The binder covers a mostly helical patch on the DNA-directed RNA polymerase subunit beta from Erythrobacteraceae, where aliphatic side chains lie among charged ones and short loops line the edges. The target sequence may represent only one domain of the protein, and the binder is a nanobody (VHH). All structures and binding effects described here are computed predictions, not experimental measurements.

Target sequence: MAVPPRLTSLSPVATKLVMAIRFLALCARSRQDPVAHLTSRLGSVTAAKALLDLADCAAHSWPETVQVCKPCCCALSPDESVFAGMAEAARRGDREGFGEVLSGFIRTDRHERLYAHAVEAVAHIG

Starting nanobody: QVQLVETGGGLVQPGGSLRLSCTASGFTFRYYNMTWYRQAPGKQRELVAVIEGIFRDTNYTDSVRGRFTISRDNTKNMVYLQMNSLKPEDTAVYYCNVNNSDSWGQGTQVTVSS

This is the structural model for those sequences.
Amino acid sequence: MAVPPRLTSLSPVATKLVMAIRFLALCARSRQDPVAHLTSRLGSVTAAKALLDLADCAAHSWPETVQVCKPCCCALSPDESVFAGMAEAARRGDREGFGEVLSGFIRTDRHERLYAHAVEAVAHIG
Amino acid sequence: QVQLVETGGGLVQPGGSLRLSCTASGFTFRYYNMTWYRQAPGKQRELVAVIEGIFRDTNYTDSVRGRFTISRDNTKNMVYLQMNSLKPEDTAVYYCNVNNSDSWGQGTQVTVSS
Repeated sequence: MAVPPRLTSLSPVATKLVMAIRFLALCARSRQDPVAHLTSRLGSVTAAKALLDLADCAAHSWPETVQVCKPCCCALSPDESVFAGMAEAARRGDREGFGEVLSGFIRTDRHERLYAHAVEAVAHIG
Repeated sequence: QVQLVETGGGLVQPGGSLRLSCTASGFTFRYYNMTWYRQAPGKQRELVAVIEGIFRDTNYTDSVRGRFTISRDNTKNMVYLQMNSLKPEDTAVYYCNVNNSDSWGQGTQVTVSS
């Protein structure tokens, strides 16, 4: 039985991205303004919109609903692990490694759009 | 400025169906939750259904669950309410709204009567 990956094992950029996605999900359930809240959390409207655009692209690309843990959770969901992998590959400019994170899971014709959004998001987060 | 235009209301017999539409403008539609509310004469406006912007989860007030379906088309900036198995108590003016904002359209009248 594999132990779920932990939030504390992520790089700073991957942690910021996963936590931003968690707060976006919380905003949605609380019917709060996601742009205002993410701007406060991330420090700029540009970072907030880049994050929202990545999340929107992911929601359209995922075969099922994206599973997001509560902000206080120490473990990562499988979907959050994919976001973390996307963040790391995007940070490095590693397009091939990015595709490998998504391989067999996300249709290949959706990888380029996801990569472009991931690069934009990590550039503004951190 | 947020603009919301509701259409699709009408007179229908009990057990019938209607499909409501809402066209939204003045904001980045895909980011925001959209909600249908209704207001019957002499009553307070009440929540009917909600659909999330990014993650698309839906929720319904108990009295309509299983009969009404909320959906959205982010390419057209539209939100829909498919209403099946209509009952006289569903009679109301229906409104869409963004993220519980103070911006309201004119609404669309739904009347369920024999």

Residues are numbered sequentially along each chain, without an antibody numbering scheme. At the start, the binder's CDR1 meets target D33–V35 and the helix bearing K49–D56, CDR2 reaches target L24–A28, L52–H60 and V66, and CDR3 lies by target R31 and Q32. Every mutation is in the binder, and each variant is compared with its parent, the best design up to that point.

When T28→I is put into CDR1, predicted affinity holds. The threonine makes no steady contact with the target, and the isoleucine only grazes target K49. Extra hydrophobic bulk seems to find little to bury at this edge, and the parent keeps T28.

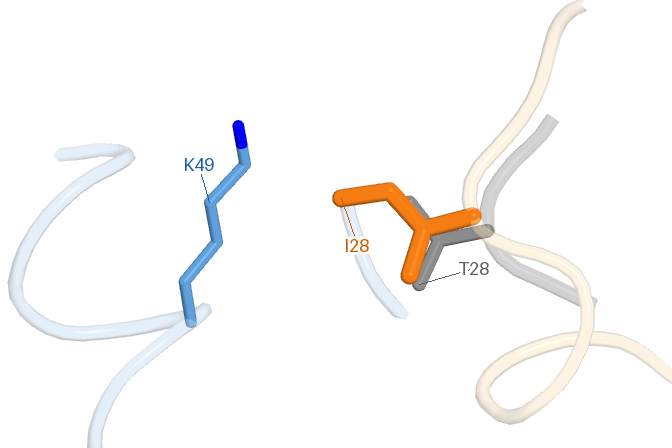
T28→I beside target K49, with the old side chain in gray, the new one in orange and target residues in blue. Each close-up shows one of several predicted models, with close polar atoms joined by dashes; the text follows the consensus of the predictions, so the two can differ.

The N99→D variant, altered in CDR3, is predicted to bind more strongly than the parent. The asparagine hydrogen-bonds to the backbone of target Q32, whereas the aspartate lies against target R31 and forms a salt bridge with it. Binder T35 also gains a hydrogen bond to that arginine. Pairing its positive charge plausibly outweighs the lost backbone bond, and this variant becomes the parent.

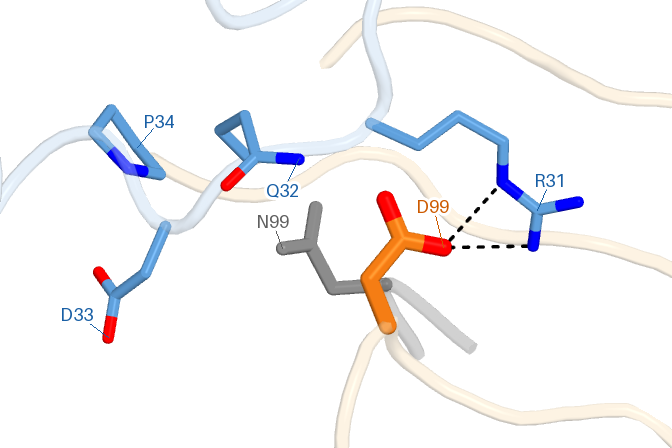
N99→D with target R31, Q32, D33 and P34.

For R30→N with I54→E, the binding outlook is strongly negative, and no reliable complex is predicted. In the parent, R30 of CDR1 forms salt bridges with target D53 and D56, while I54 of CDR2 rests against target L24, L52, A55 and D56. The pair removes a positive charge and puts a negative one into a largely nonpolar site beside an aspartate. Either could contribute, and neither is kept.

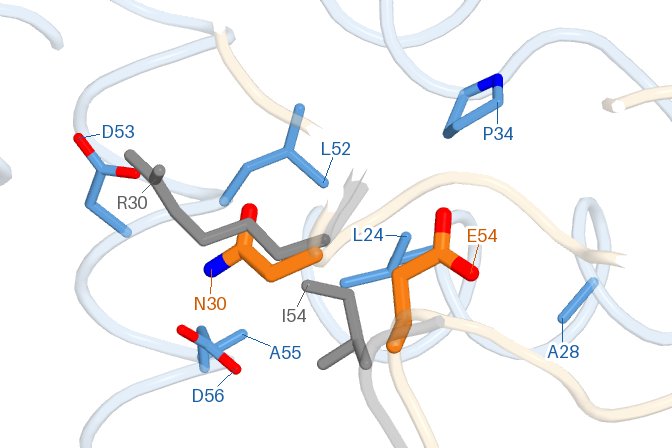
R30→N and I54→E laid onto the parent's pose, with target L24, L52, D53, A55 and D56.

In the Y31→T, E52→V double mutant, predicted binding is greatly diminished, with no dependable placement on the target. The parent's Y31, in CDR1, spans target V35, K49, L52 and D53 and hydrogen-bonds to D53, while its E52, in CDR2, touches target A28. Threonine is probably too short to do the tyrosine's work, but its effect cannot be separated from that of the valine. Both are discarded.

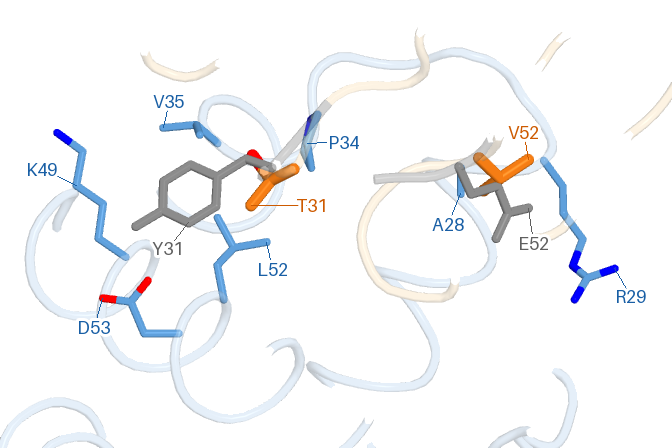
Y31→T and E52→V laid onto the parent's pose, with target A28, V35, K49, L52 and D53.

Introducing I54→W makes predicted affinity fall steeply, and the binder's position becomes uncertain. Tryptophan is hydrophobic too, but the space that isoleucine fills among target L24, L52, A55 and D56 may be too tight for an indole ring. I54 stays.

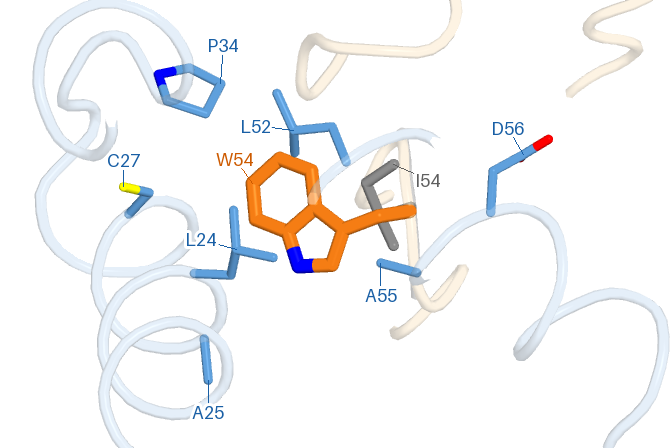
I54→W with target L24, L52, A55 and D56.

The Y31→I variant is expected to bind far less strongly than the parent and yields no trustworthy complex. Isoleucine is a reasonable partner for target V35 and L52, but it lacks the tyrosine's reach and cannot hydrogen-bond to target D53. Hydrophobicity alone appears insufficient, and Y31 is retained.

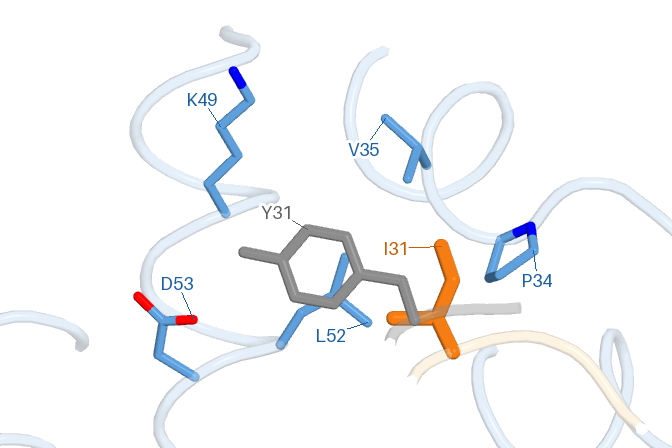
Y31→I with target V35, K49, L52 and D53.

With F55→A in CDR2, the outlook for binding is very poor, and no well-defined binding mode emerges. The parent's phenyl ring sits against target L24, A25 and V66. A methyl group would leave most of this nonpolar surface uncovered, which probably accounts for the loss. The mutation is dropped.

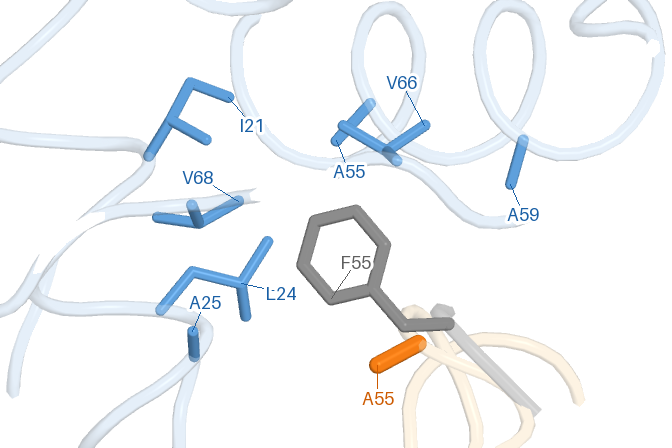
F55→A laid onto the parent's pose, with target I21, L24, A25, V66 and V68.

The mutant combining Y31→N and Y32→R shows sharply reduced predicted binding and cannot be placed with confidence. Besides the contacts of Y31, it gives up those of binder Y32, which lies along target D33, P34 and V35 and hydrogen-bonds to D33. Arginine could in principle pair with that aspartate, but losing both CDR1 rings may strip away too much packing. The individual effects are unresolved, and the parent is unchanged.

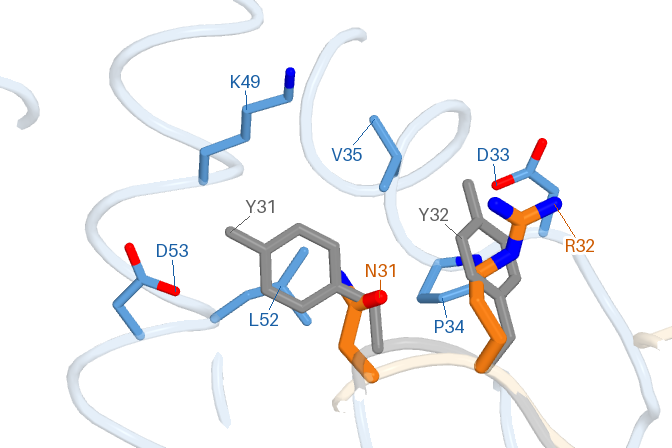
Y31→N and Y32→R laid onto the parent's pose, with target D33, P34, V35, L52 and D53.

When Y32→L and R56→Y enter the binder together, modelled affinity drops steeply and no convincing complex remains. Leucine cannot make the hydrogen bond from Y32 to target D33. In CDR2, the parent's R56 forms a salt bridge with target D56 and a hydrogen bond with target H60, and tyrosine lacks the charge for the former. Either loss could matter, and neither mutation is carried forward.

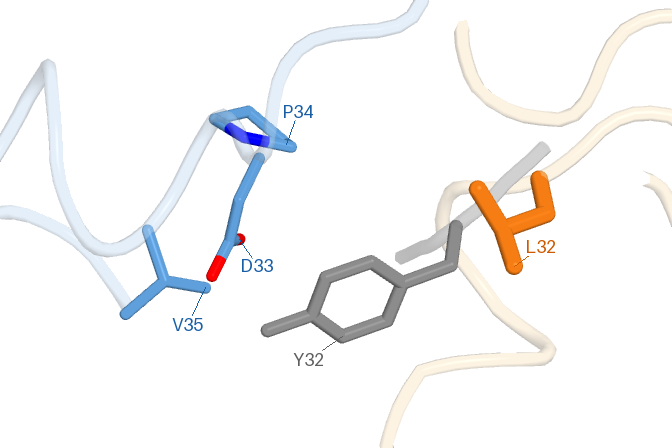
Y32→L with target D33, P34 and V35.

The F55→R variant is predicted to bind much more weakly than the parent, with no settled orientation. Arginine is large, but it brings a charge to the surface of target L24, A25 and V66. Read alongside the alanine result, this suggests that the site needs both bulk and nonpolar character. F55 remains.

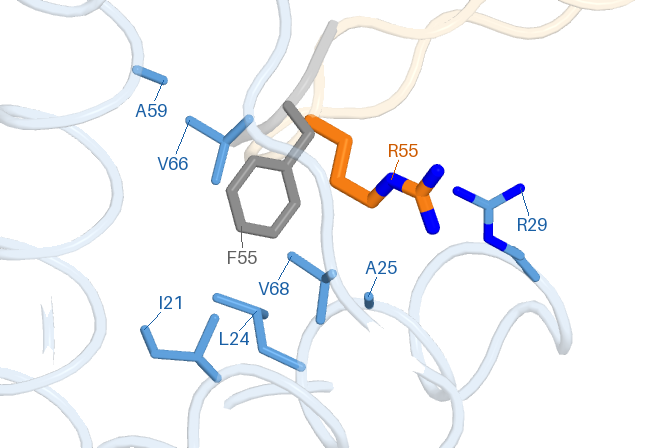
F55→R laid onto the parent's pose, with target I21, L24, A25, R29 and V66.

For Y31→F, the binding outlook is negative. The ring still meets target V35 and L52, but contact with target K49 and D53 disappears, including the hydrogen bond to D53. Binder R56 also loses its hydrogen bond to target H60. Since only a hydroxyl is removed, that group appears to contribute, while the ring suffices to preserve the modelled complex. The tyrosine is kept.

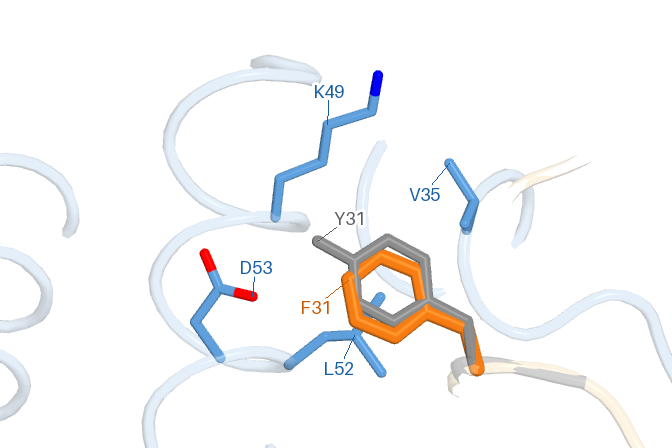
Y31→F with target V35, K49, L52 and D53.

In mutant D57→N, predicted binding is enhanced. This CDR2 residue is peripheral: the aspartate brushes target R29 and T65, and the asparagine brushes only T65. These contacts do not explain the gain, although removing a charge could affect the loop's conformation or local electrostatics. The variant becomes the parent.

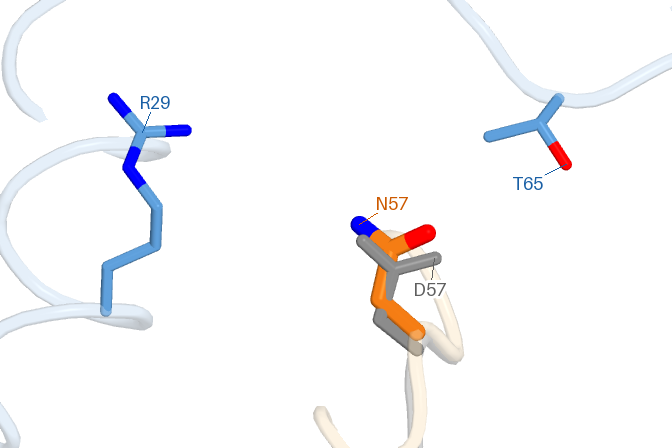
D57→N with target R29 and T65.

Placing E52→Y in the binder lowers predicted affinity severely and leaves the docking uncertain. The glutamate lies against target A28, where there may be no room for a rigid aromatic ring. Loss of the negative charge near target R29 is another possible cause. E52 is retained.

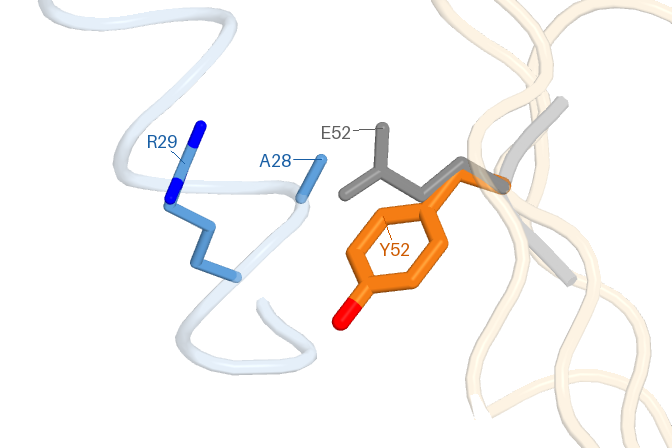
E52→Y with target A28 and R29.

The variant carrying N33→S and D99→N is expected to bind more strongly than the parent. In CDR1, the smaller serine preserves the asparagine's hydrogen bond to the backbone of target A28. The restored N99 gives up the salt bridge to target R31, but lies against R31 and Q32 and regains the bond to the Q32 backbone. Binder T35 loses its hydrogen bond to target R31, while binder F55 gains contact with target V68. The serine may let the loops settle more closely, but it is not tested alone, so the gain belongs to the pair. Both mutations pass into the new parent.

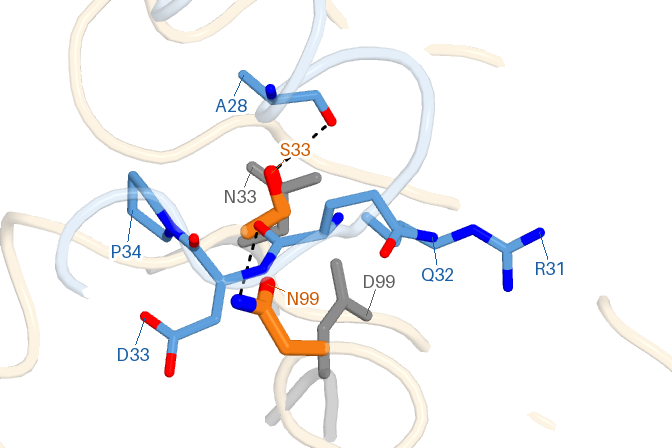
N33→S and D99→N with target A28, R31, Q32 and D33.

The binding outlook for Y31→L is strongly negative. In this parent the tyrosine contacts target V35, L52 and D53 and hydrogen-bonds to D53, whereas leucine reaches only L52. Binder F55 also loses touch with target V68. Like isoleucine, leucine seems a poor substitute for a long ring with a polar tip, and it is not adopted.

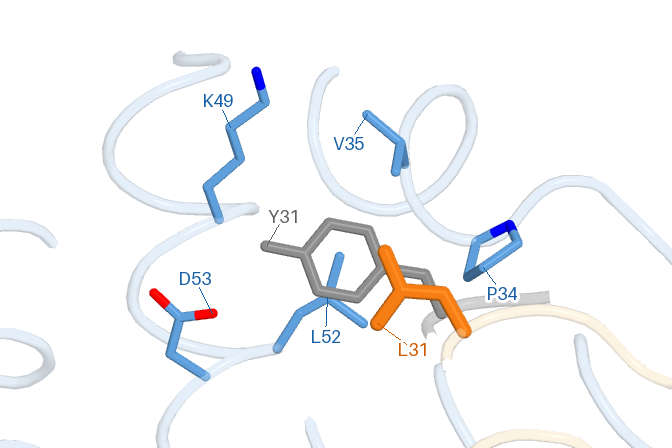
Y31→L with target V35, L52 and D53.

With Y31→F made in the present parent, predicted binding is diminished. Phenylalanine keeps contact with target L52 but loses V35 and D53, along with the hydrogen bond. The penalty is smaller than for leucine, which again suggests separate contributions from the ring and the hydroxyl. Y31 stays.

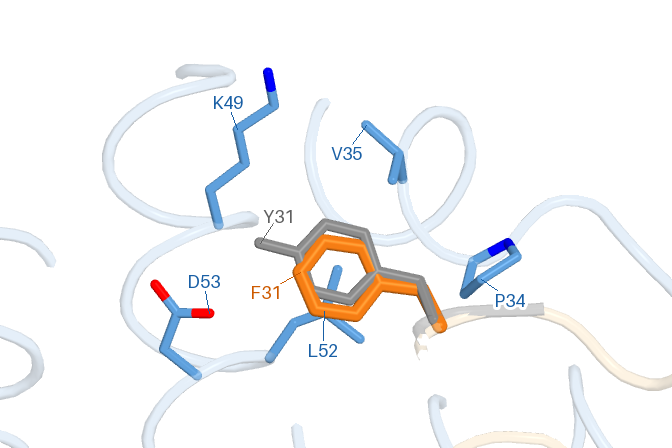
Y31→F with target V35, L52 and D53.

When R30→T is introduced, predicted affinity is about unchanged. The salt bridges to target D53 and D56 give way to simple contact with D56. Binder E52 gains contact with target R29, while binder Y32 loses its hydrogen bond to target D33 and binder F55 loses contact with target L24 and A25. The contacts do not explain why these losses cost so little, but the salt bridges appear dispensable. With no gain, the parent keeps R30.

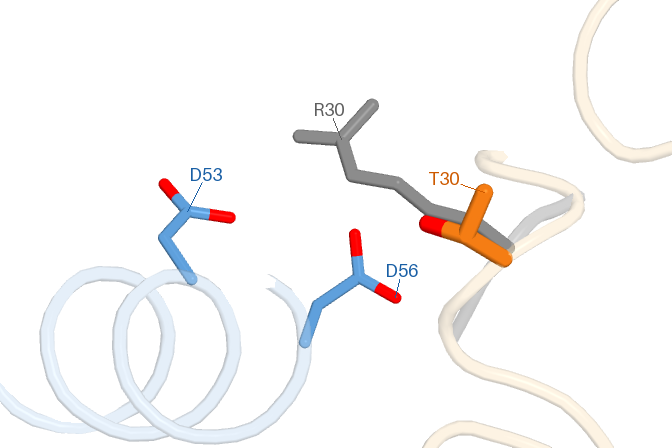
R30→T with target D53 and D56.

The E52→Y variant of this parent is predicted to bind far less strongly, and its placement is unreliable. The glutamate it replaces still rests against target A28. The intervening mutations at binder positions 33 and 99 do not seem to make tyrosine any easier to accommodate, and it is set aside.

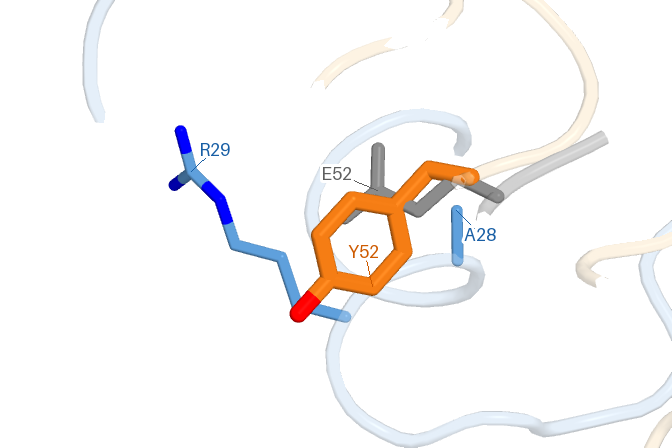
E52→Y with target A28 and R29.

For Y31→S with R56→K, the binding outlook is very unfavorable, with no credible complex. Serine has a hydroxyl but is probably too short to carry it to target D53 or to cover target V35 and L52. Lysine keeps the charge of R56, which in this parent lies against target A59 and hydrogen-bonds to its backbone, but offers a different bonding geometry. The other results at position 31 make the serine a likely cause, though the effect of lysine alone is unknown. Neither is kept.

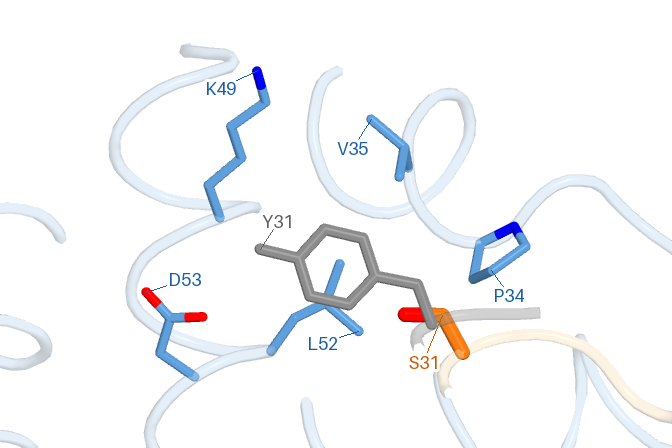
Y31→S and R56→K, showing position 31 with target V35, L52 and D53.

The best design overall differs from the start by N33→S and D57→N, position 99 having returned to asparagine. It is predicted to bind far better than the starting nanobody, and its interface is modelled with confidence.

Final nanobody: QVQLVETGGGLVQPGGSLRLSCTASGFTFRYYSMTWYRQAPGKQRELVAVIEGIFRNTNYTDSVRGRFTISRDNTKNMVYLQMNSLKPEDTAVYYCNVNNSDSWGQGTQVTVSS

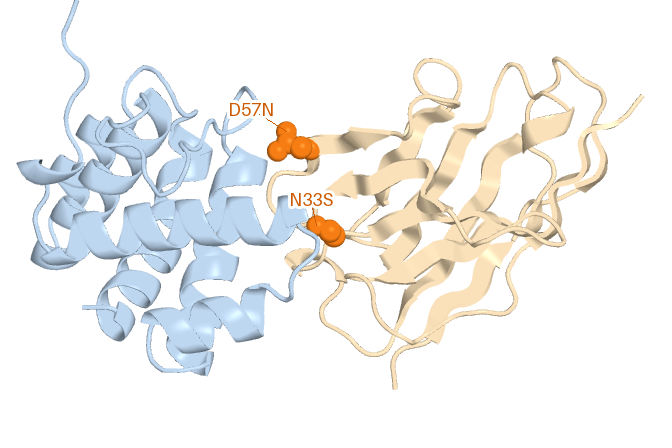
The whole final complex, with the target in pale blue, the binder in pale orange and the side chains that differ from the start as orange spheres.

The predictions favor a binder whose interface is carried by positions 31, 54 and 55. Position 31 is best served by tyrosine, with its ring over target V35 and L52 and its hydroxyl bonded to target D53. Position 54 suits a medium-sized aliphatic side chain such as isoleucine, fitted among target L24, L52, A55 and D56. Position 55 suits a large nonpolar group such as phenylalanine, which in the final design covers target I21, L24, A25, V66 and V68.

Around this core, the predictions favor glutamate over tyrosine at 52, neutral asparagine over aspartate at 57, and S33 together with N99, bonded to the backbone at target A28 and Q32 respectively. Y32 and R56 are prudent to keep, although they are changed only in double mutants. Positions 28 and 30 tolerate isoleucine and threonine, respectively, without predicted benefit. The changes to avoid are removal of the ring or hydroxyl at 31, bulky aromatics at 52 or 54, and small or charged side chains at 55.